The target was an RNA polymerase sigma-70 region 4 domain-containing protein from Acinetobacter.

Target sequence: MEQNLPTTAEKLKQKSAERKQWLLDNQHALLSHDLTIKEISQKFNLTQSQIKWARIDLKKLLNIPKKPLAIVWVRAHQADLEQLSHVELQNKYQMTQGQVRHALRVLKKLKQNET

Starting antibody Fv: VH: EVQLQQSGPELVQPGASVKISCKTSGYSFLSLRIHWVKQSHGKSLEWIGGILFRDGEASYKQSFKDKATLTVDKSSSTAYMELNSLTSEDSAVYYCATKQFKYWGQGTLVTVSA VL: DILLTQSPAILSVSPGERVSFSCRASQSIFEDLHWFQQRINGSPRLLIEYADDLQSGIPSRFSGSGSGTDFTLTINSVESEDIADYYCQQNYDAVRTFGSGTKLEIK

Co-folded model of the target and the binder:
């Protein structure tokens, strides 16, 4: 089942980074074992559905490393990305054409930031 | 930044072989793949093949598999291309290049004459 | 092998004119198309990577566009130093290929 927060309440209609920081700042309240979802909803003035999704996102955030794996992978394989053909990269790393294109875009950004 | 310095011009007889060198300078040469490109007079650029310094793994365009042999020497950071059984059709300027052709050698003229 | 077809074979223009070079690939190579300049007696020089990424040190009068199979290199105001042959080249396939080239002449 695909769940988007529909036109989220204005407090949650934020760019991804601002939402993540808000979740972290409020993690103790959002993950409280002492409060029901209804009570948490009232505390933040958000719907119960919004709190349920906030809790899901926060739990995922706490279990997943914050650094993007693509950046780490791209830095570790920069020599190949700079030297192998698109098809050679697909075959060597079992990647789709879209994954190779994405890795090359990430590399371009990294090189721009380093200069 | 990588610099590639190729060996000088060669005048050779038909049926002979020639070995062209491409010396790399710059950091991390072991990660480089050296490509070789042929340019006959008045004609386009034709990829011959490429070789990775780290393991000496070479790949070739099908038409050059029996003509060219690519090798590397890590101790001198130099890549080589040997052309065998030369004919007048092999007369050309040969380039080495690396980093997806961002850096090129100066070219080596090979002239095959009777 | 991926065939790169350049047209026209020769472009003859006056200084200050806008000129465009065409390159067509025999199959989609997405954005993996690169442009090179070669002056007489010189080695090829990379101008543009990945269809539109202008390389450092290349004058801003050069630009590239396209994706898939149809690509264009443009010089928006040709200068005499731009007299050269121009090649497109692809790194999509393991077997690299170059276009046949377009010669730029200045009237």
């Amino acid at each position: 089942m695909e769940q988007n927060l529909p036109t989220t309440a204005e407090k949650l209609k934020q760019k991804s980074a601002e939402r993540k920081q808000w979740l972290l700042d409020n993690q103790h309240a959002l993950l409280s074992h002492d409060l029901t979802i209804k009570e948490i909803s009232q505390k933040f003035n958000l719907t119960q559905s919004q709190i349920k999704w906030a809790r899901i996102d926060l739990k995922k955030l706490l279990n997943i490393p914050k650094k993007p794996l693509a950046i780490v992978w791209v830095r570790a394989h920069q020599a190949d990305l700079e030297q192998l053909s698109h098809v050679e990269l697909q075959n060597k790393y079992q990647m789709t054409q879209g994954q190779v294109r994405h890795a090359l875009r990430v590399l371009k950004k990294l090189k721009q930031n380093e200069t | 930044e990588v610099q590639l310095q190729q060996s000088g011009p060669e005048l050779v007889q038909p049926g002979a072989s020639v070995k062209i060198s491409c010396k790399t300078s710059g950091y991390s040469f072991l990660s480089l793949r050296i490509h070789w490109v042929k340019q006959s007079h008045g004609k386009s650029l034709e990829w011959i093949g490429g070789i990775l310094f780290r393991d000496g793994e070479a790949s070739y365009k099908q038409s050059f598999k029996d003509k060219a042999t690519l090798t590397v020497d890590k101790s001198s950071s130099t890549a080589y291309m040997e052309l065998n059984s030369l004919t007048s059709e092999d007369s050309a300027v040969y380039y080495c290049a690396t980093k997806q052709f961002k850096y090129w050698g100066q070219g080596t003229l090979v002239t095959v004459s009777a | 092998d991926i065939l790169l077809t350049q047209s026209p074979a020769i472009l003859s223009v006056s200084p200050g004119e806008r000129v465009s070079f065409s390159c067509r690939a025999s199959q989609s190579i997405f954005e993996d198309l690169h442009w090179f300049q070669q002056r007489i007696n010189g080695s090829p020089r990379l101008l543009i990577e990945y269809a539109d990424d202008l390389q450092s040190g290349i004058p801003s009068r050069f630009s590239g566009s396209g994706s898939g199979t149809d690509f264009t290199l443009t010089i928006n105001s040709v200068e005499s130093e731009d007299i050269a042959d121009y090649y497109c080249q692809q790194n999509y396939d393991a077997v690299r290929t170059f276009g046949s080239g377009t010669k730029l002449e200045i009237k």

All structures and binding outcomes described here were predicted by computation, and none was measured.

The first mutant, H:R33K + L:F30S + L:Y92D, weakened the modelled interaction (H: and L: mark the sequentially numbered heavy and light chains; target residues have no prefix). Originally, H:Arg33 formed a salt bridge with Glu88, L:Phe30 lay against Gln97 and Arg101, and L:Tyr92 covered His86 and Val87. The mutant could not be placed reliably, so the loss of two aromatic rings was only a possible cause. The starting Fv remained the working design.

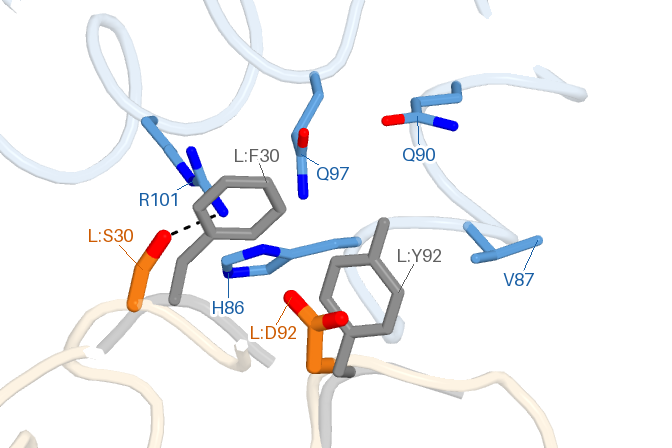
L:Y92D and L:F30S near His86, Val87, Gln97 and Arg101, with old side chains gray, new ones orange and target residues blue. Each close-up shows one of several predicted models, with close polar atoms joined by dashes; some don't hold up in repeat predictions, and the text doesn't count them.

H:S28D + L:F30Y left predicted affinity essentially unchanged and was not retained. The hydroxyl of L:Tyr30 added a hydrogen bond to Gln97 while the ring kept its packing, and neither H:Ser28 nor H:Asp28 engaged the target consistently. The new bond may merely have replaced one to water.

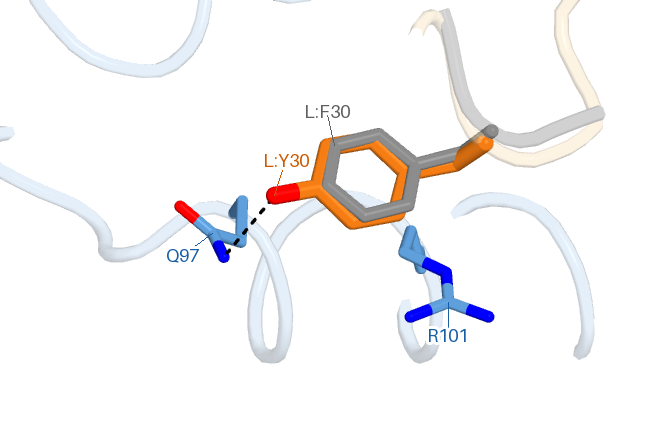
L:F30Y beside Gln97 and Arg101.

With H:K99M + L:D32Y, the modelled interface improved, and this mutant became the working design. H:Met99 exchanged the lysine's salt bridge to Glu82 for packing against Glu82 and Gln83. Whereas L:Asp32 had only grazed His86, L:Tyr32 hydrogen-bonded to it and lay against His86, Arg101 and Leu104. Nearby, L:Asp93 gained a backbone hydrogen bond to Ser85, and L:Tyr50 left Leu104. Greater burial of surface was a plausible explanation, although the two contributions could not be separated.

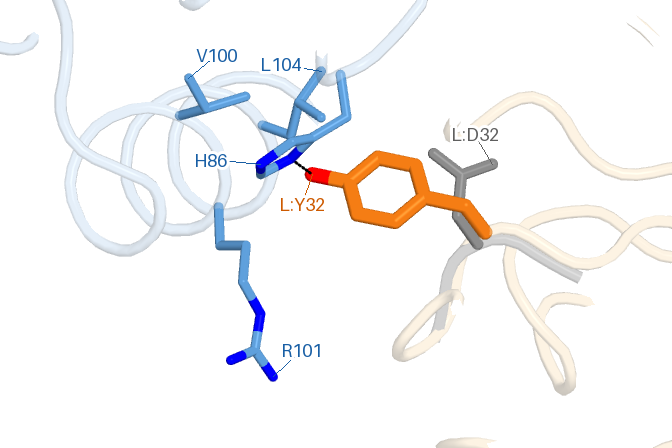
L:D32Y among His86, Val100, Arg101 and Leu104.

H:L32Y was disfavored by the calculation. The leucine had scarcely reached Gln83, while the tyrosine contacted Ala79, Glu82 and Gln83 and hydrogen-bonded to Glu82. However, H:Met99 lost its packing against Glu82 and Gln83, suggesting that the ring displaced a more valuable neighbor.

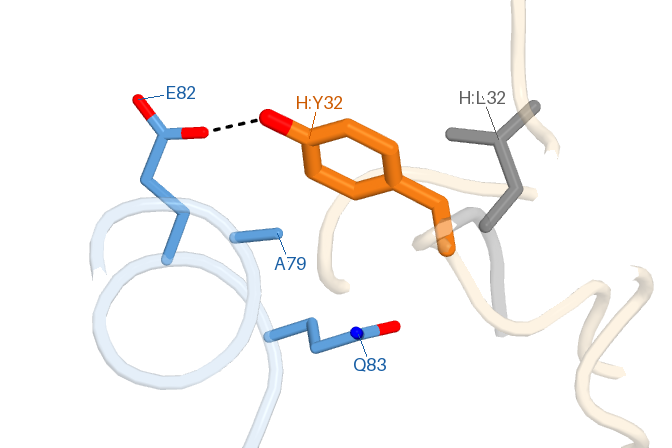
H:L32Y beside Ala79, Glu82 and Gln83.

L:A94V increased predicted affinity and was carried forward. Alanine had contacted Glu88, and valine reached Val87 as well. Its two extra methyl groups probably supplied a better hydrophobic fit at the start of this target helix.

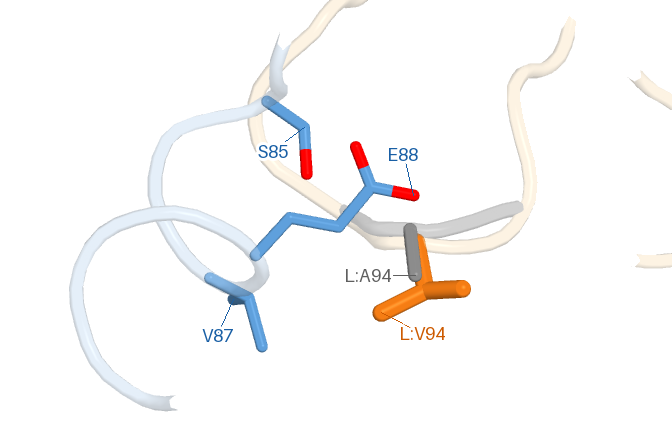
L:A94V near Ser85, Val87 and Glu88.

The modelled interface deteriorated sharply with H:R33L + H:Q100N. The mutations removed the charge that paired H:Arg33 with Glu88 and shortened H:Gln100, which had rested on Gln83 and hydrogen-bonded to the Leu84 backbone. No dependable binding geometry emerged to show which change mattered.

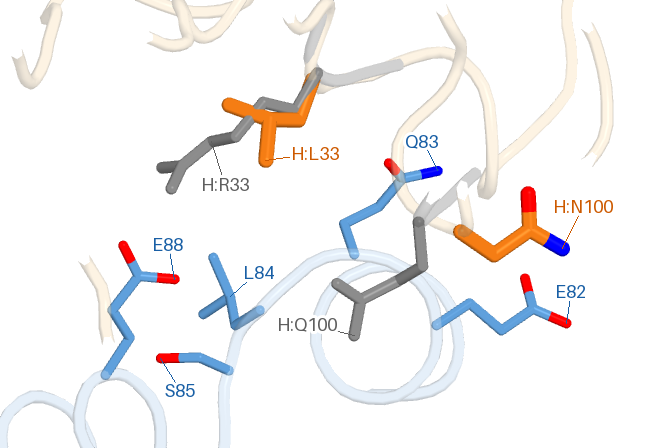
H:Q100N and H:R33L, overlaid on the earlier pose, near Gln83, Leu84 and Glu88.

H:S31K + H:R33L + L:E31D was predicted to boost binding and became the working design. Where serine had made only marginal contact, H:Lys31 lay against Ala79 and formed a backbone hydrogen bond to Gln83. H:Leu33 gave up the Glu88 salt bridge but kept its backbone bond to Gln83 and packed against that residue. L:Asp31 preserved the salt bridge to Arg101. Elsewhere, H:Gln100 gained a bond to the Glu82 backbone, while L:Tyr32 lost packing with Arg101 and L:Arg96 with Ser85. The H:Arg33 salt bridge was thus dispensable in this setting, perhaps because L:Arg96 still paired with Glu88.

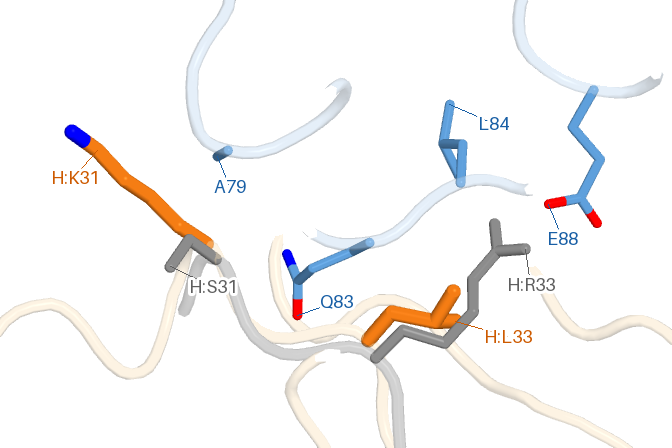
H:R33L and H:S31K near Ala79, Gln83 and Glu88.

Predicted affinity decreased steeply with H:Q100N + L:D53E. In the working design, H:Gln100 fitted against Glu82 and Gln83, and L:Asp53 formed a salt bridge with Lys108. Each mutation altered side-chain length by just one methylene, yet together they left the Fv without a well-defined placement.

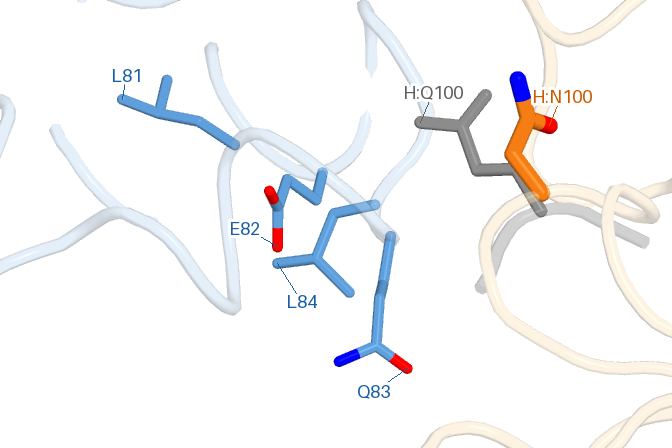
H:Q100N beside Leu81, Glu82, Gln83 and Leu84.

H:Q100N + L:F30L + L:D53E also made the modelled interaction much weaker. Substituting leucine for the ring that rested on Gln97 did not rescue the preceding pair, and the complex was again too uncertain to interpret.

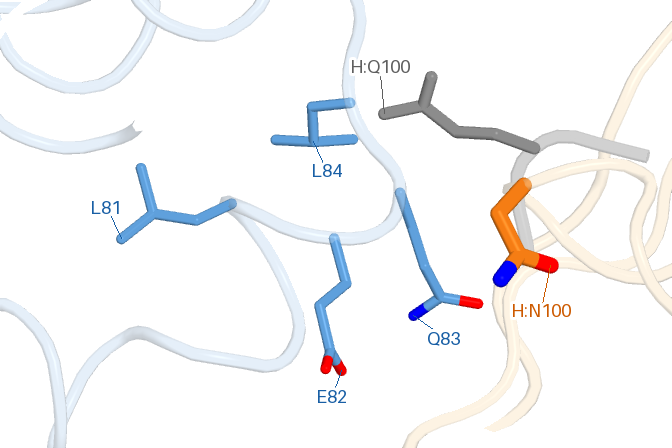
H:Q100N, superimposed on the earlier pose, near Glu82, Gln83 and Leu84.

For H:S28D + H:Q100N, predicted affinity held about level, and the working design was kept. H:Asp28 made no lasting contact, while H:Asn100 lost the glutamine's backbone bond and packing and only brushed Glu82. New contacts from L:Asn91 to the Leu84 backbone and Ser85 may have compensated. Asparagine was therefore tolerated in at least one combination.

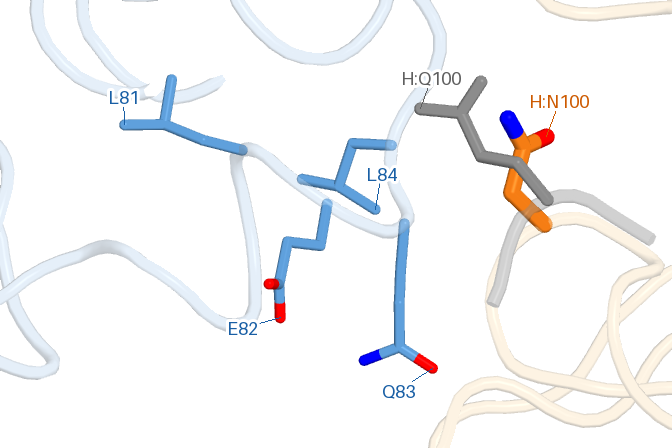
H:Q100N with Glu82, Gln83 and Leu84.

The calculation strongly disfavored H:Q100N + L:D53E + L:Q55M. L:Gln55 had no stable target contact to lose, and the mutant had no trustworthy placement. The recurring H:Q100N + L:D53E pair was the likelier cause, although L:D53E was never examined alone.

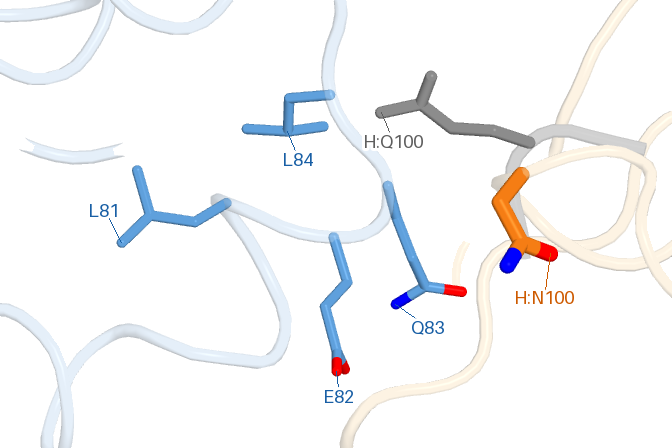
H:Q100N, laid over the earlier pose, beside Leu81, Glu82 and Gln83.

H:K31Y + L:F30Q was predicted to diminish binding greatly. H:Tyr31 retained the lysine's contacts with Ala79 and Gln83, L:Gln30 kept the packing against Gln97 and added a hydrogen bond, and L:Tyr50 returned to Leu104. These contacts did not explain the decline.

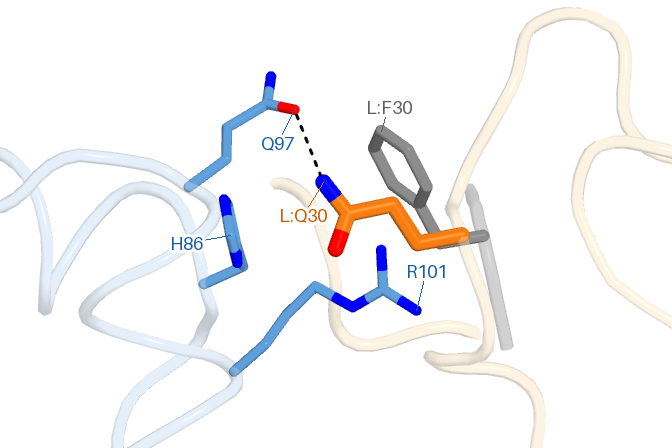
L:F30Q near His86, Gln97 and Arg101.

With H:M99N + L:D52T + L:Q55E, the modelled interaction became far weaker. Of the three original residues, only H:Met99 had engaged the target steadily. A short, polar asparagine might not reproduce its packing against Glu82 and Gln83, but the mutant's structure was too uncertain to confirm this.

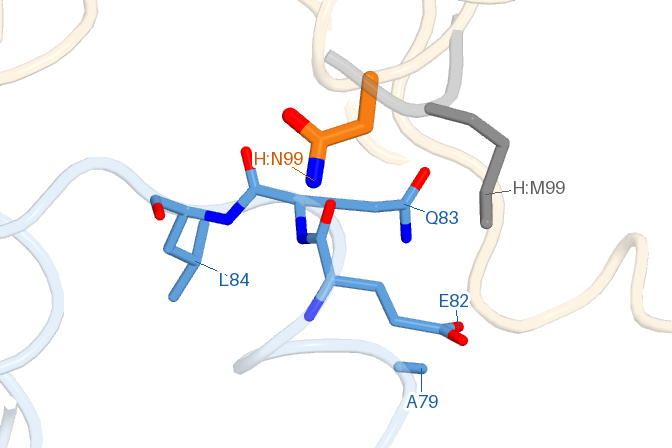
H:M99N, overlaid on the earlier pose, near Ala79, Glu82 and Gln83.

H:Q100N + L:Y32E caused a large decrease in predicted affinity. Besides shortening H:Gln100, it replaced the ring that spanned His86 and Leu104 with a carboxylate. No reliable complex was obtained, but a charged group would be expected to substitute poorly for an aromatic face beside leucine.

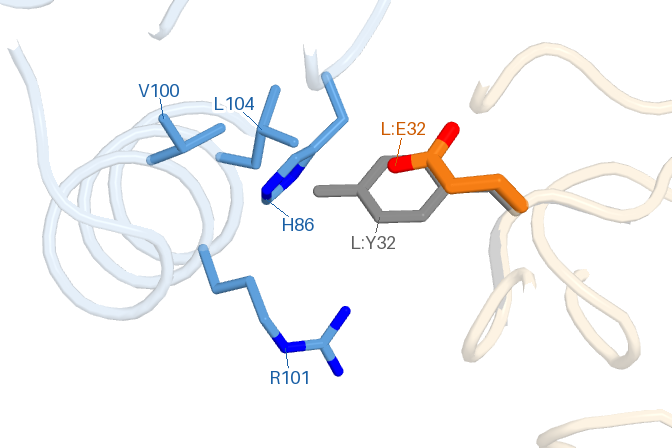
L:Y32E, superimposed on the earlier pose, among His86, Arg101 and Leu104.

Under H:L33R + H:Q100N + L:F30Y, the modelled interface deteriorated markedly. H:Arg33 recovered the Glu88 salt bridge, L:Tyr30 hydrogen-bonded to Gln97, and the light chain gained packing at Ser85 and Leu104. However, the packing of H:Leu33 against Gln83 disappeared, and H:Asn100 hardly reached Glu82 or Gln83. Loosening both contacts at once may have outweighed the gains.

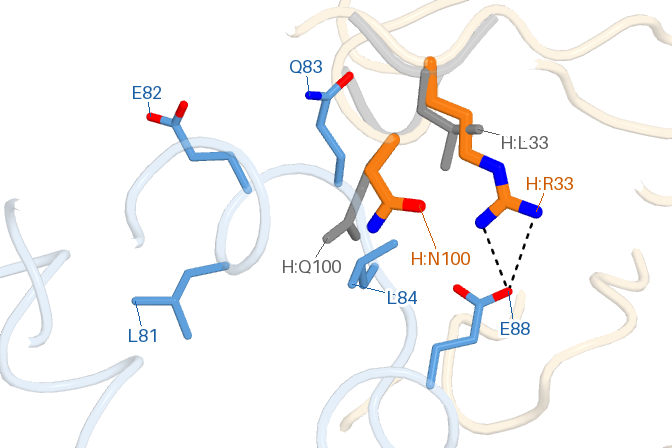
H:L33R and H:Q100N near Glu82, Gln83 and Glu88.

H:D55N + L:F30L + L:D53S was favored by the calculation and became the working design. L:Leu30 maintained packing against Gln97, L:Ser53 gave up the Lys108 salt bridge, and L:Tyr32 regained its packing with Arg101. H:Asn55, like the aspartate before it, had no persistent target contact. A better seating of L:Tyr32 or the removal of two negative charges may have helped, but no single mutation could be credited.

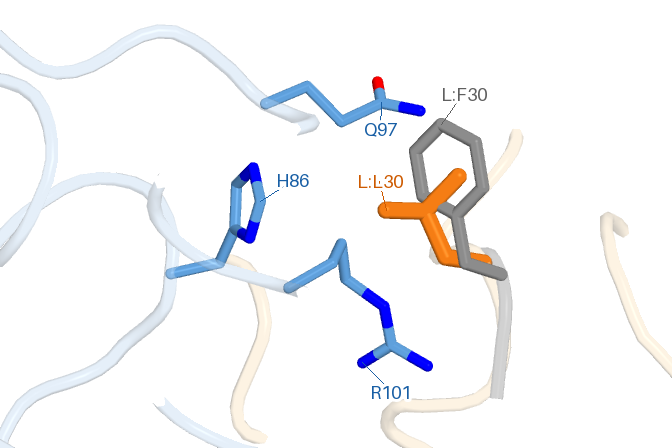
L:F30L beside His86, Gln97 and Arg101.

L:N91Q + L:V94H + L:R96N greatly weakened the modelled interaction. L:Asn91 had bonded to His86 backbone to backbone, L:Val94 had covered Val87 and Glu88, and L:Arg96 had linked the Gln83 backbone with Glu88. The mutant's position was unresolved, but losing the remaining salt bridge to Glu88 along with the valine's fit was a plausible cause.

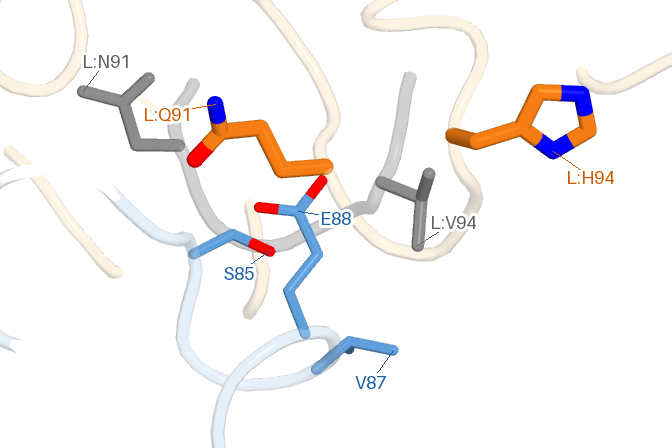
L:V94H and L:N91Q near Ser85, Val87 and Glu88.

The best design overall carried H:S31K + H:R33L + H:D55N + H:K99M + L:F30L + L:E31D + L:D32Y + L:D53S + L:A94V. Its interface was modelled with confidence, and its predicted affinity was far above that of the starting Fv.

Final sequence: VH: EVQLQQSGPELVQPGASVKISCKTSGYSFLKLLIHWVKQSHGKSLEWIGGILFRNGEASYKQSFKDKATLTVDKSSSTAYMELNSLTSEDSAVYYCATMQFKYWGQGTLVTVSA VL: DILLTQSPAILSVSPGERVSFSCRASQSILDYLHWFQQRINGSPRLLIEYADSLQSGIPSRFSGSGSGTDFTLTINSVESEDIADYYCQQNYDVVRTFGSGTKLEIK

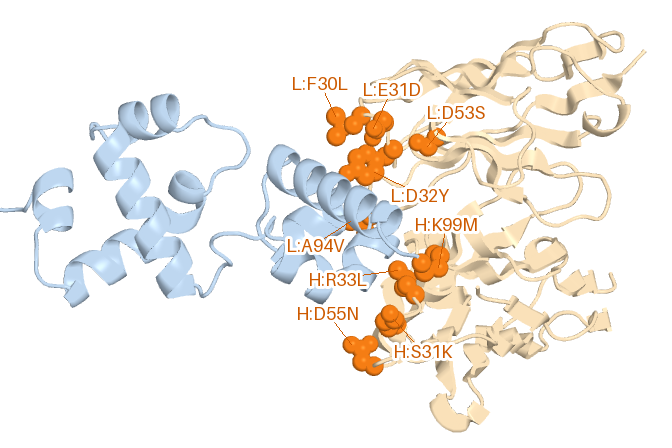
The final complex, with the target pale blue, the binder pale orange and side chains that differ from the start as orange spheres.

Taken together, the predictions favored a heavy chain that packed closely around Ala79, Glu82 and Gln83, using H:Lys31, hydrophobic side chains at H:Leu33 and H:Met99, and the long amide of H:Gln100. On the light chain, they favored an aromatic ring at L:Tyr32 across His86, Arg101 and Leu104, a small branched side chain at L:Val94 against Val87, and nonpolar contact with Gln97, for which L:Leu30 sufficed. The backbones of L:Asn91, L:Tyr92 and L:Asp93 held the stretch from Ser85 to Val87, flanked by salt bridges from L:Asp31 to Arg101 and from L:Arg96 to Glu88.

The calculations argued against tyrosine in place of H:Leu32 and, less directly because the mutations came in groups, against polar replacements for H:Met99 or L:Tyr32, remodelling the loop from L:Asn91 to L:Arg96, and shortening H:Gln100 while altering other contact residues. Extra hydrogen bonds and salt bridges were unreliable guides to predicted affinity, whereas added packing tended to be favored when it left the fit around Glu82 and Gln83 intact.